The target was a Cro/C1-type HTH DNA-binding domain protein from Peptoniphilus.

Target sequence: MLNILKLKGKVAEQNLNMTSLSKKIGMDKNTLYRKISNDGEKLNLGDIKDICKALELSFEDACTIFMNM

Starting nanobody (VHH), numbered sequentially: QVQLVESGGGVVQPGRSLRLSCAASGFTSRIFLMGWYRQAPGKQRELVARILTVGGLTNYADSVKGRFTISRDNSKNTMYLQMNSLKPEDTAVYYCAADEVNTSPGGPAHWGQGTQVTVSS

Structure prediction before any mutation:
Amino acid sequence: MLNILKLKGKVAEQNLNMTSLSKKIGMDKNTLYRKISNDGEKLNLGDIKDICKALELSFEDACTIFMNM
Amino acid sequence: QVQLVESGGGVVQPGRSLRLSCAASGFTSRIFLMGWYRQAPGKQRELVARILTVGGLTNYADSVKGRFTISRDNSKNTMYLQMNSLKPEDTAVYYCAADEVNTSPGGPAHWGQGTQVTVSS
């Protein structure tokens, strides 16, 4: 249950886009798009860790984006 | 299924310390959030502290900030709660809890059996 709008908002706040985010986390751009397009169903905890670090997410933002909180 | 087993509860004097442990086993690969909750007799269960399993970010109830520390040892699948400067109002049953990615905000999906902490003279 990925809050894609909140994720994209945080990406923009960091002056990134999905292409530059993919580079920052060491993931192929097409792989990132596939993992986030089905409500984030294919994101694993390692992917989520990398995204949280790259976007410098707070506890609250991470919960909002990756959980229904 | 995920199993959570708490340990480390007991009876202590005010001002002393205890450390609680929560051992997690089973299918833990989707556990995103772990935490400690507590319930005193006649009161609602309340959040004490939470930790993300990825990155280690933490969140504390105001009543325990500066006194309690949540931590996690990834290599042992074990979460801890270090409780310092204990007060009588900390007396409660303490529960380990865990939640998976994609859970609803209806509360943690997995709970331990609880461990009693009693702080009294």
């Amino acid at each position: 249950m990925l809050n894609i709008l909140k994720l994209k908002g945080k990406v923009a706040e960091q002056n990134l886009n999905m292409t530059s985010l993919s580079k920052k986390i060491g993931m192929d751009k097409n792989t990132l798009y596939r993992k986030i397009s089905n409500d984030g169903e294919k994101l694993n905890l390692g992917d989520i860790k990398d995204i949280c670090k790259a976007l410098e997410l707070s506890f609250e933002d991470a919960c909002t984006i990756f959980m229904n909180m | 299924q995920v199993q959570l087993v708490e340990s480390g509860g007991g009876v202590v004097q005010p001002g002393r310390s205890l450390r609680l442990s929560c051992a997690a086993s089973g299918f833990t690969s989707r556990i995103f959030l772990m935490g400690w909750y507590r319930q005193a007799p006649g009161k609602q269960r309340e959040l004490v502290a939470r930790i993300l399993t990825v990155g280690g970010l933490t969140n504390y109830a105001d009543s325990v900030k500066g006194r309690f520390t949540i931590s996690r040892d990834n290599s042992k699948n074990t979460m801890y709660l270090q409780m310092n400067s204990l007060k009588p109002e900390d007396t409660a049953v303490y529960y380990c809890a865990a939640d998976e990615v994609n859970t609803s905000p209806g509360g943690p999906a997995h709970w331990g059996q609880g461990t009693q902490v009693t702080v009294s003279s």

All structures and outcomes below reflect a computational model's view of the interface, and none was measured in a laboratory.

## Trial 1: Position 53

Mutating binder Thr53 to Tyr, in CDR2, was predicted to be strongly deleterious. Threonine had only grazed target Leu45, and the variant could not be placed reliably on the target, so its contacts offered no explanation.

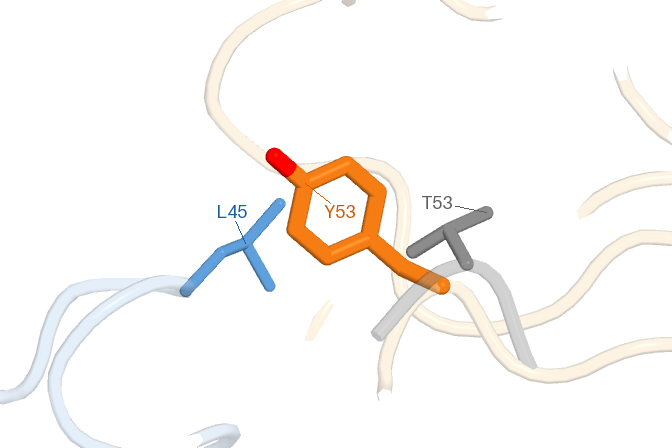
Thr53 to Tyr near target Leu45, with the old side chain gray, the new one orange and the target blue. Here and below, any dashes link polar atoms that lie close in one sampled model; a bond that most other predictions lack is treated as absent in the text.

## Trial 2: Position 30

With binder Arg30 changed to Ser in CDR1, predicted binding was weaker. Both side chains made only marginal contact with target Leu45, which left the loss unexplained.

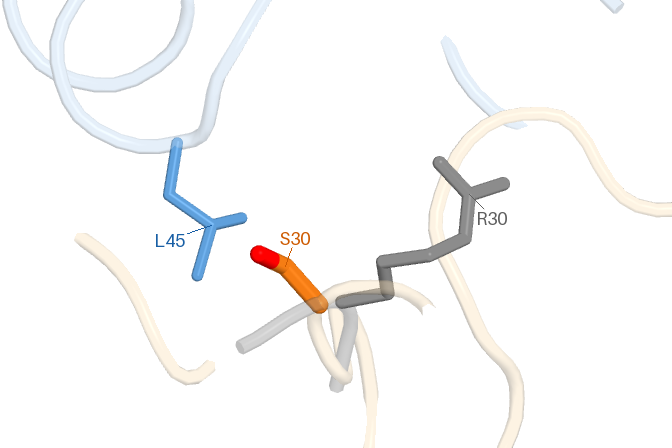
Arg30 to Ser near target Leu45.

## Trial 3: Position 59

The CDR2 mutation Asn59 to Phe was expected to hurt considerably. Asparagine had rested against the target's Phe59, whereas the variant had no dependable binding mode. A second ring may have been too bulky here.

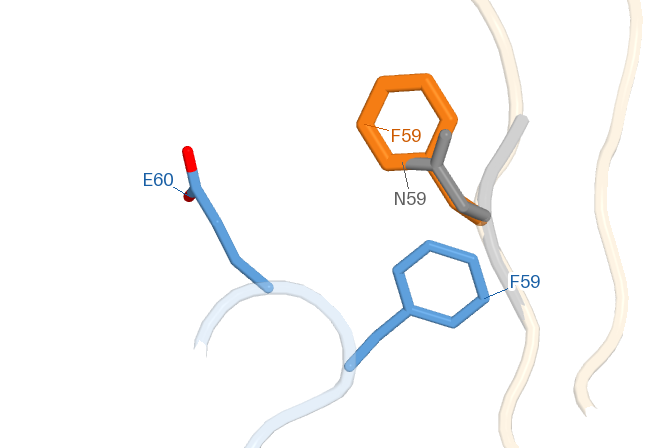
Binder Asn59 to Phe near target Phe59 and Glu60.

## Trial 4: Positions 32 and 102

Together, Phe32 to Leu in CDR1 and Asn102 to Phe in CDR3 were predicted to be beneficial, giving the best design so far. Leu32 kept target Leu45, Ile48 and Met67 but lost Ala62 and Phe66. Asn102 had contacted only target Met1, hydrogen-bonding to its backbone. Phe102 lay against target Met1, Leu2, Gly40, Leu43 and Phe66 and formed main-chain hydrogen bonds with Met1 and Phe66, while binder Val101 also reached Phe66. Covering this largely nonpolar patch may have outweighed the losses at position 32, although neither mutation was made alone.

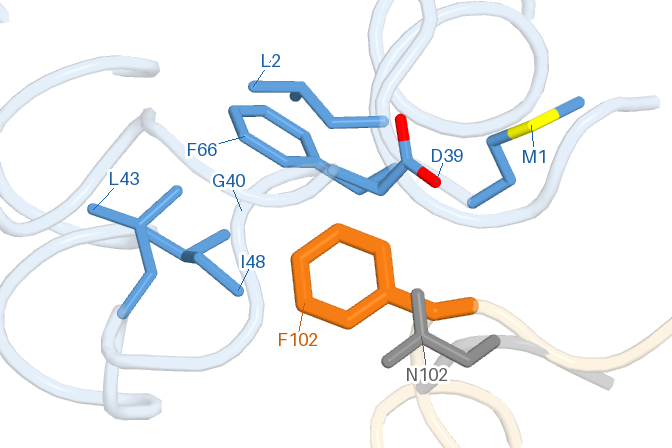
Asn102 to Phe among target Met1, Leu2, Gly40, Leu43 and Phe66.

## Trial 5: Position 102

Changing the newly acquired Phe102 to Leu was predicted to be damaging. The main-chain hydrogen bonds survived, but contact with target Leu43 did not, suggesting that the ring's reach mattered as well as its hydrophobicity.

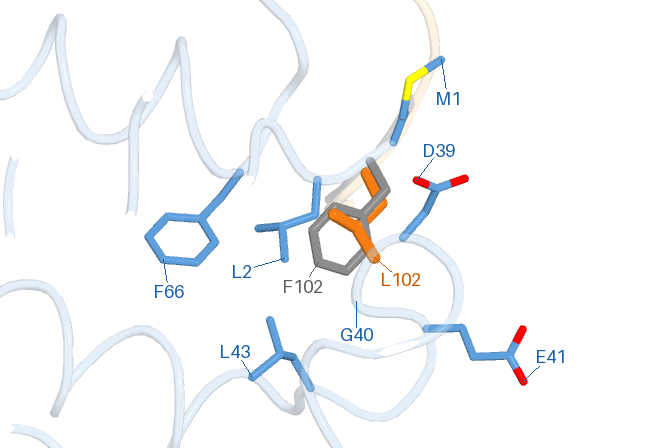
Phe102 to Leu among target Met1, Leu2, Leu43 and Phe66.

## Trial 6: Positions 32 and 100

Leu32 to Arg in CDR1, with Glu100 to Leu in CDR3, made predicted binding much weaker. No reliable complex emerged. Glu100 had only brushed target Met67, but Leu32 had sat among target Leu45, Ile48 and Met67, so a charge in that nonpolar setting was the likelier cause.

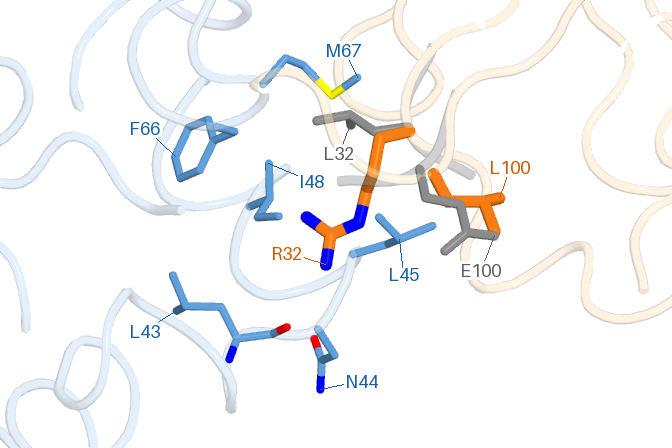
Leu32 to Arg and Glu100 to Leu, overlaid on the earlier pose, near target Leu45, Ile48 and Met67.

## Trial 7: Positions 32 and 103

Returning binder Leu32 to Phe while changing Thr103 to Ser in CDR3 was expected to help, and both mutations were kept. The ring regained target Ala62 and Phe66, and binder Val101 added target Leu45. Position 103 stayed peripheral. Fuller packing between the target's helices plausibly contributed, but the two effects were not separated.

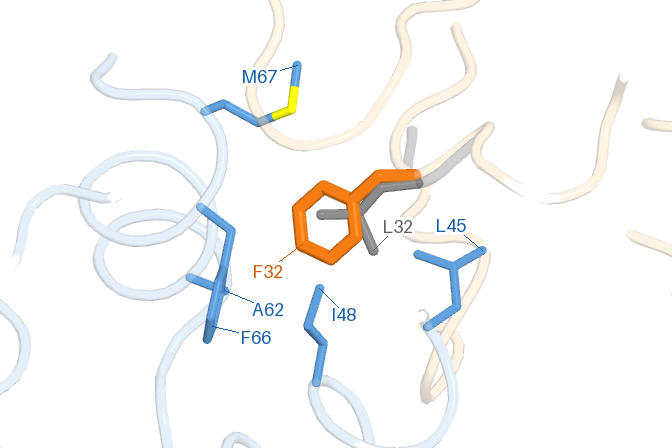
Leu32 to Phe among target Leu45, Ile48, Ala62, Phe66 and Met67.

## Trial 8: Positions 30 and 102

Combining binder Arg30 to Ser with Phe102 to Leu was predicted to be highly damaging. Ser30 settled against target Leu45, but position 102 lost its packing with target Met1 and Leu43, and binder Phe32 lost Leu45, Ile48 and Ala62. Each mutation had also been unfavorable alone.

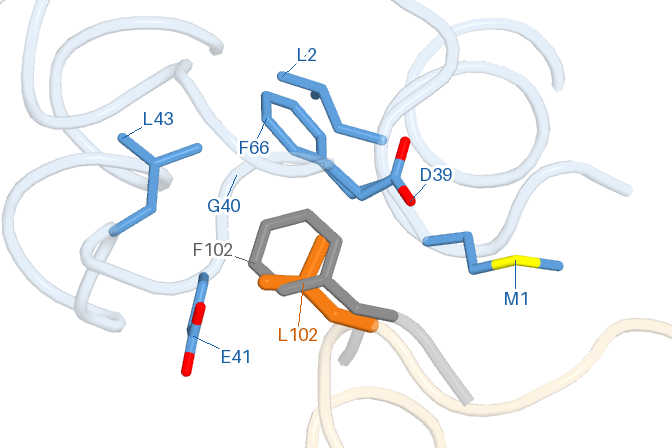
Phe102 to Leu near target Met1, Gly40, Leu43 and Phe66.

## Trial 9: Positions 53 and 59

The CDR2 pair Thr53 to Tyr and Asn59 to Leu was expected to hurt severely. Thr53 had skimmed target Leu45 and Asn59 had met target Phe59. The variant's placement was too uncertain for contacts to implicate either mutation.

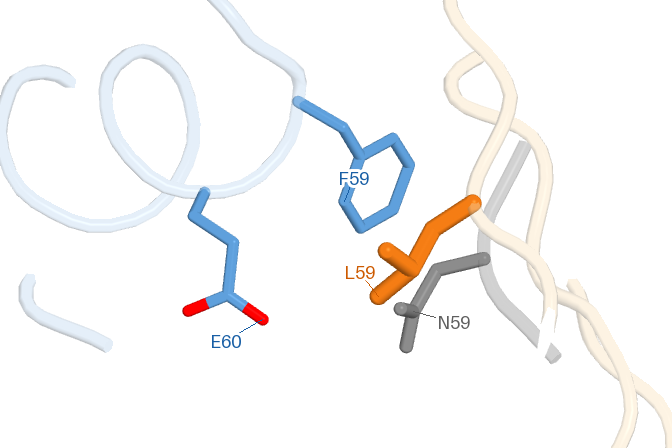
Binder Asn59 to Leu near target Phe59 and Glu60.

## Trial 10: Position 59

Binder Asn59 to Leu alone left predicted binding far weaker. Leucine still met target Phe59, so the contacts did not account for the drop. As phenylalanine had also fared poorly, this site may prefer a compact polar side chain.

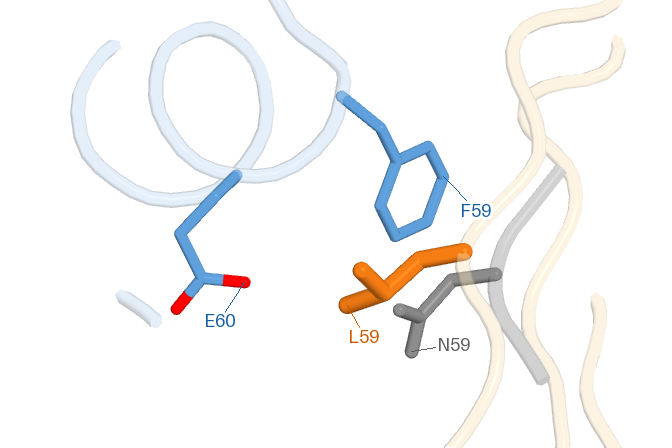
Binder Asn59 to Leu beside target Phe59 and Glu60.

## Trial 11: Position 53

Binder Thr53 to Tyr, now made alone on the best design so far, was predicted to be advantageous and was carried forward. Tyrosine lay against target Leu45 and Lys49, whose aliphatic portions can suit an aromatic ring. Binder Leu52 gained target Cys63, binder Val54 exchanged Leu45 for Cys52 and Lys53, and binder Phe32 lost Ala62. The parent differed from that of trial 1 only by Phe102 and Ser103, so a better anchored CDR3 may have allowed CDR2 to accommodate the ring.

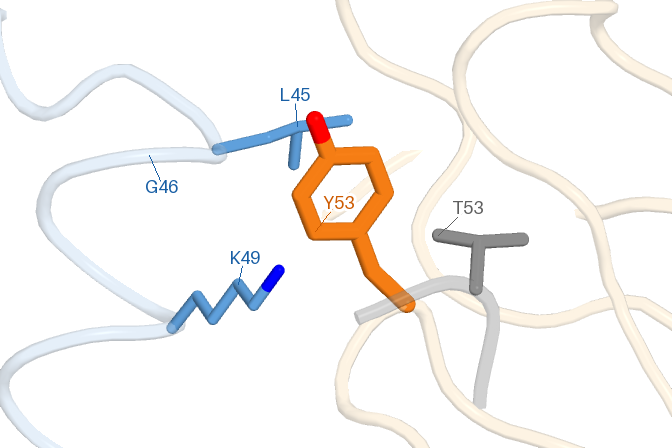
Thr53 to Tyr near target Leu45, Gly46 and Lys49.

## Trial 12: Position 57

Mutating binder Leu57 to Gln in CDR2 was predicted to be strongly deleterious. Leucine had covered target Ser58 and Phe59, and the variant lacked a convincing pose. A polar amide was probably a poor substitute beside that ring.

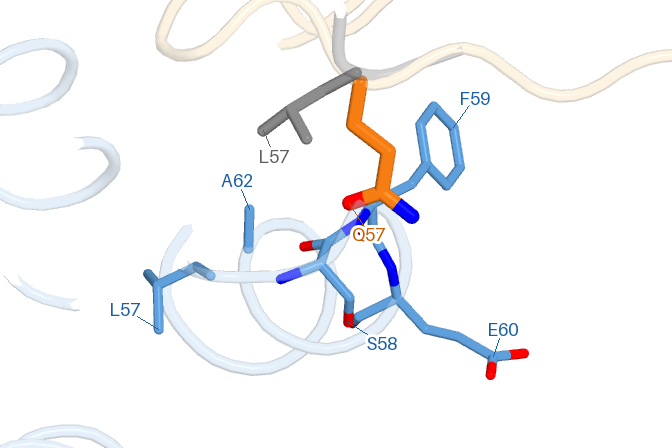
Binder Leu57 to Gln, overlaid on the earlier pose, near target Ser58 and Phe59.

## Trial 13: Positions 28 and 50

After Thr28 to Met in CDR1 and Arg50 to Val in CDR2, predicted binding was much weaker. Position 28 gained only a glancing contact with target Leu45, and Val50, like arginine, met target Phe59. Elsewhere, binder Leu33 lost target Phe59, Leu52 lost Cys63, Val54 regained Leu45, and Phe32 traded Leu45 for Ala62 and Cys63. Shortening residue 50 may have unsettled this packing, though its effect was not isolated.

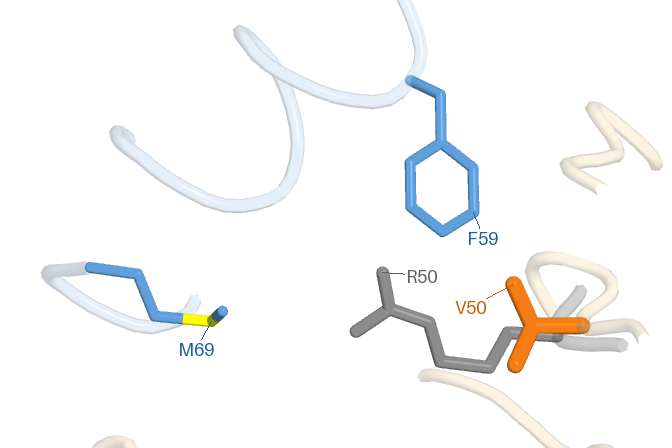
Arg50 to Val near target Phe59 and Met69.

## Trial 14: Positions 102 and 103

Phe102 to Leu with Ser103 to Gly, both in CDR3, was expected to hurt greatly. Leucine kept the main-chain hydrogen bonds but lost target Leu43 and Ile48, and CDR2 shed contacts with target Lys49, Lys53 and Cys63. Glycine remained peripheral, but its flexibility may have compounded the loss of the ring.

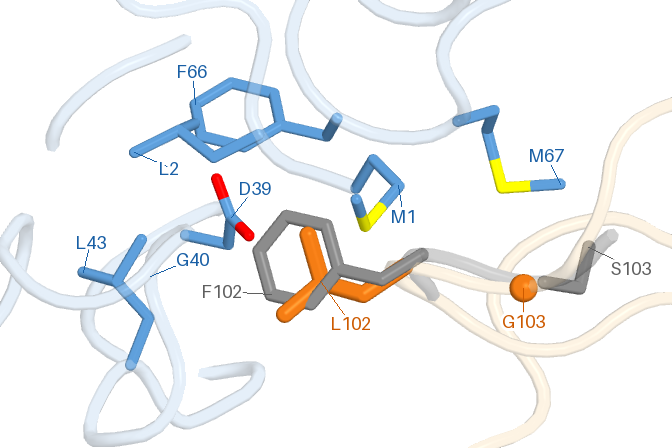
Phe102 to Leu and Ser103 to Gly near target Met1, Leu43, Phe66 and Met67.

## Trial 15: Positions 50 and 51

The adjacent CDR2 mutations Arg50 to Ser and Ile51 to Pro were predicted to be very damaging. The complex could not be modelled with confidence. Arg50 had leaned on target Phe59, which Ile51 scarcely reached. Serine may have removed that support, and proline may have distorted the strand.

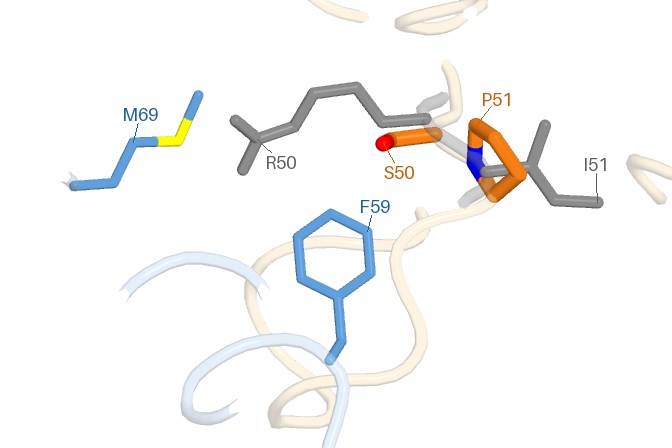
Arg50 to Ser and Ile51 to Pro, overlaid on the earlier pose, near target Phe59 and Met69.

## Trial 16: Positions 57 and 102

Binder Leu57 to Asn with Phe102 to Thr gave far weaker predicted binding. No trustworthy pose remained. These more polar residues probably sacrificed nonpolar packing both at target Phe59 and around target Leu2, Leu43 and Phe66.

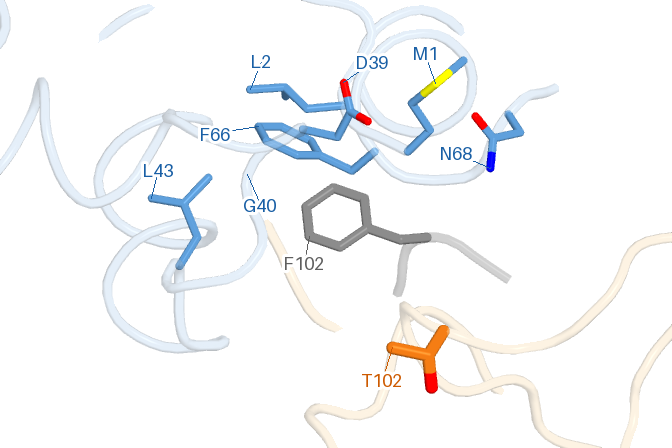
Phe102 to Thr, overlaid on the earlier pose, near target Met1, Leu2, Leu43 and Phe66.

## Final design

The overall best design, from trial 11, carried Thr53 to Tyr, Asn102 to Phe and Thr103 to Ser. Its interface was modelled confidently, and its predicted binding was much stronger than at the start.

Final sequence: QVQLVESGGGVVQPGRSLRLSCAASGFTSRIFLMGWYRQAPGKQRELVARILYVGGLTNYADSVKGRFTISRDNSKNTMYLQMNSLKPEDTAVYYCAADEVFSSPGGPAHWGQGTQVTVSS

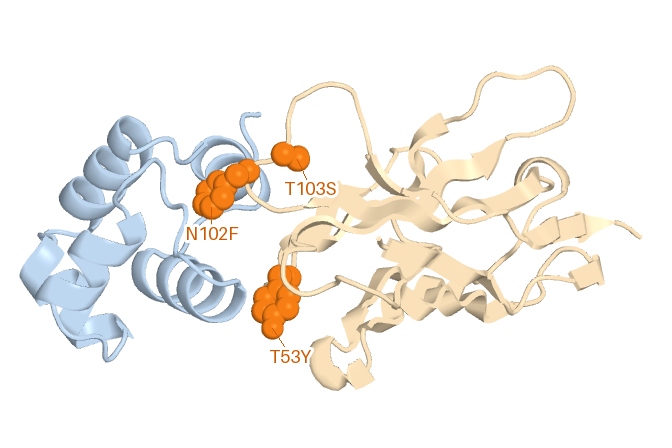
The final complex, with the target pale blue, the binder pale orange and the mutated side chains as orange spheres.

## What the predictions favored

The predictions favored aromatic residues over the target's nonpolar surface. Binder Phe32 covered target Leu45, Ile48, Phe66 and Met67, assisted by Val101. Binder Phe102 combined main-chain hydrogen bonds with a reach to target Leu43 that leucine lacked. Binder Tyr53 suited target Leu45 and Lys49, but was favored only once CDR3 had changed.

Target Phe59 was surrounded by binder Leu33, Arg50, Leu52, Leu57 and Asn59. Here the predictions favored a nonpolar residue at binder position 57, compact polar asparagine over leucine or phenylalanine at 59, and probably a long side chain at 50. They argued against shrinking Phe102 or replacing Arg30 with serine and, from paired mutations only, against a charge at 32 or proline at 51.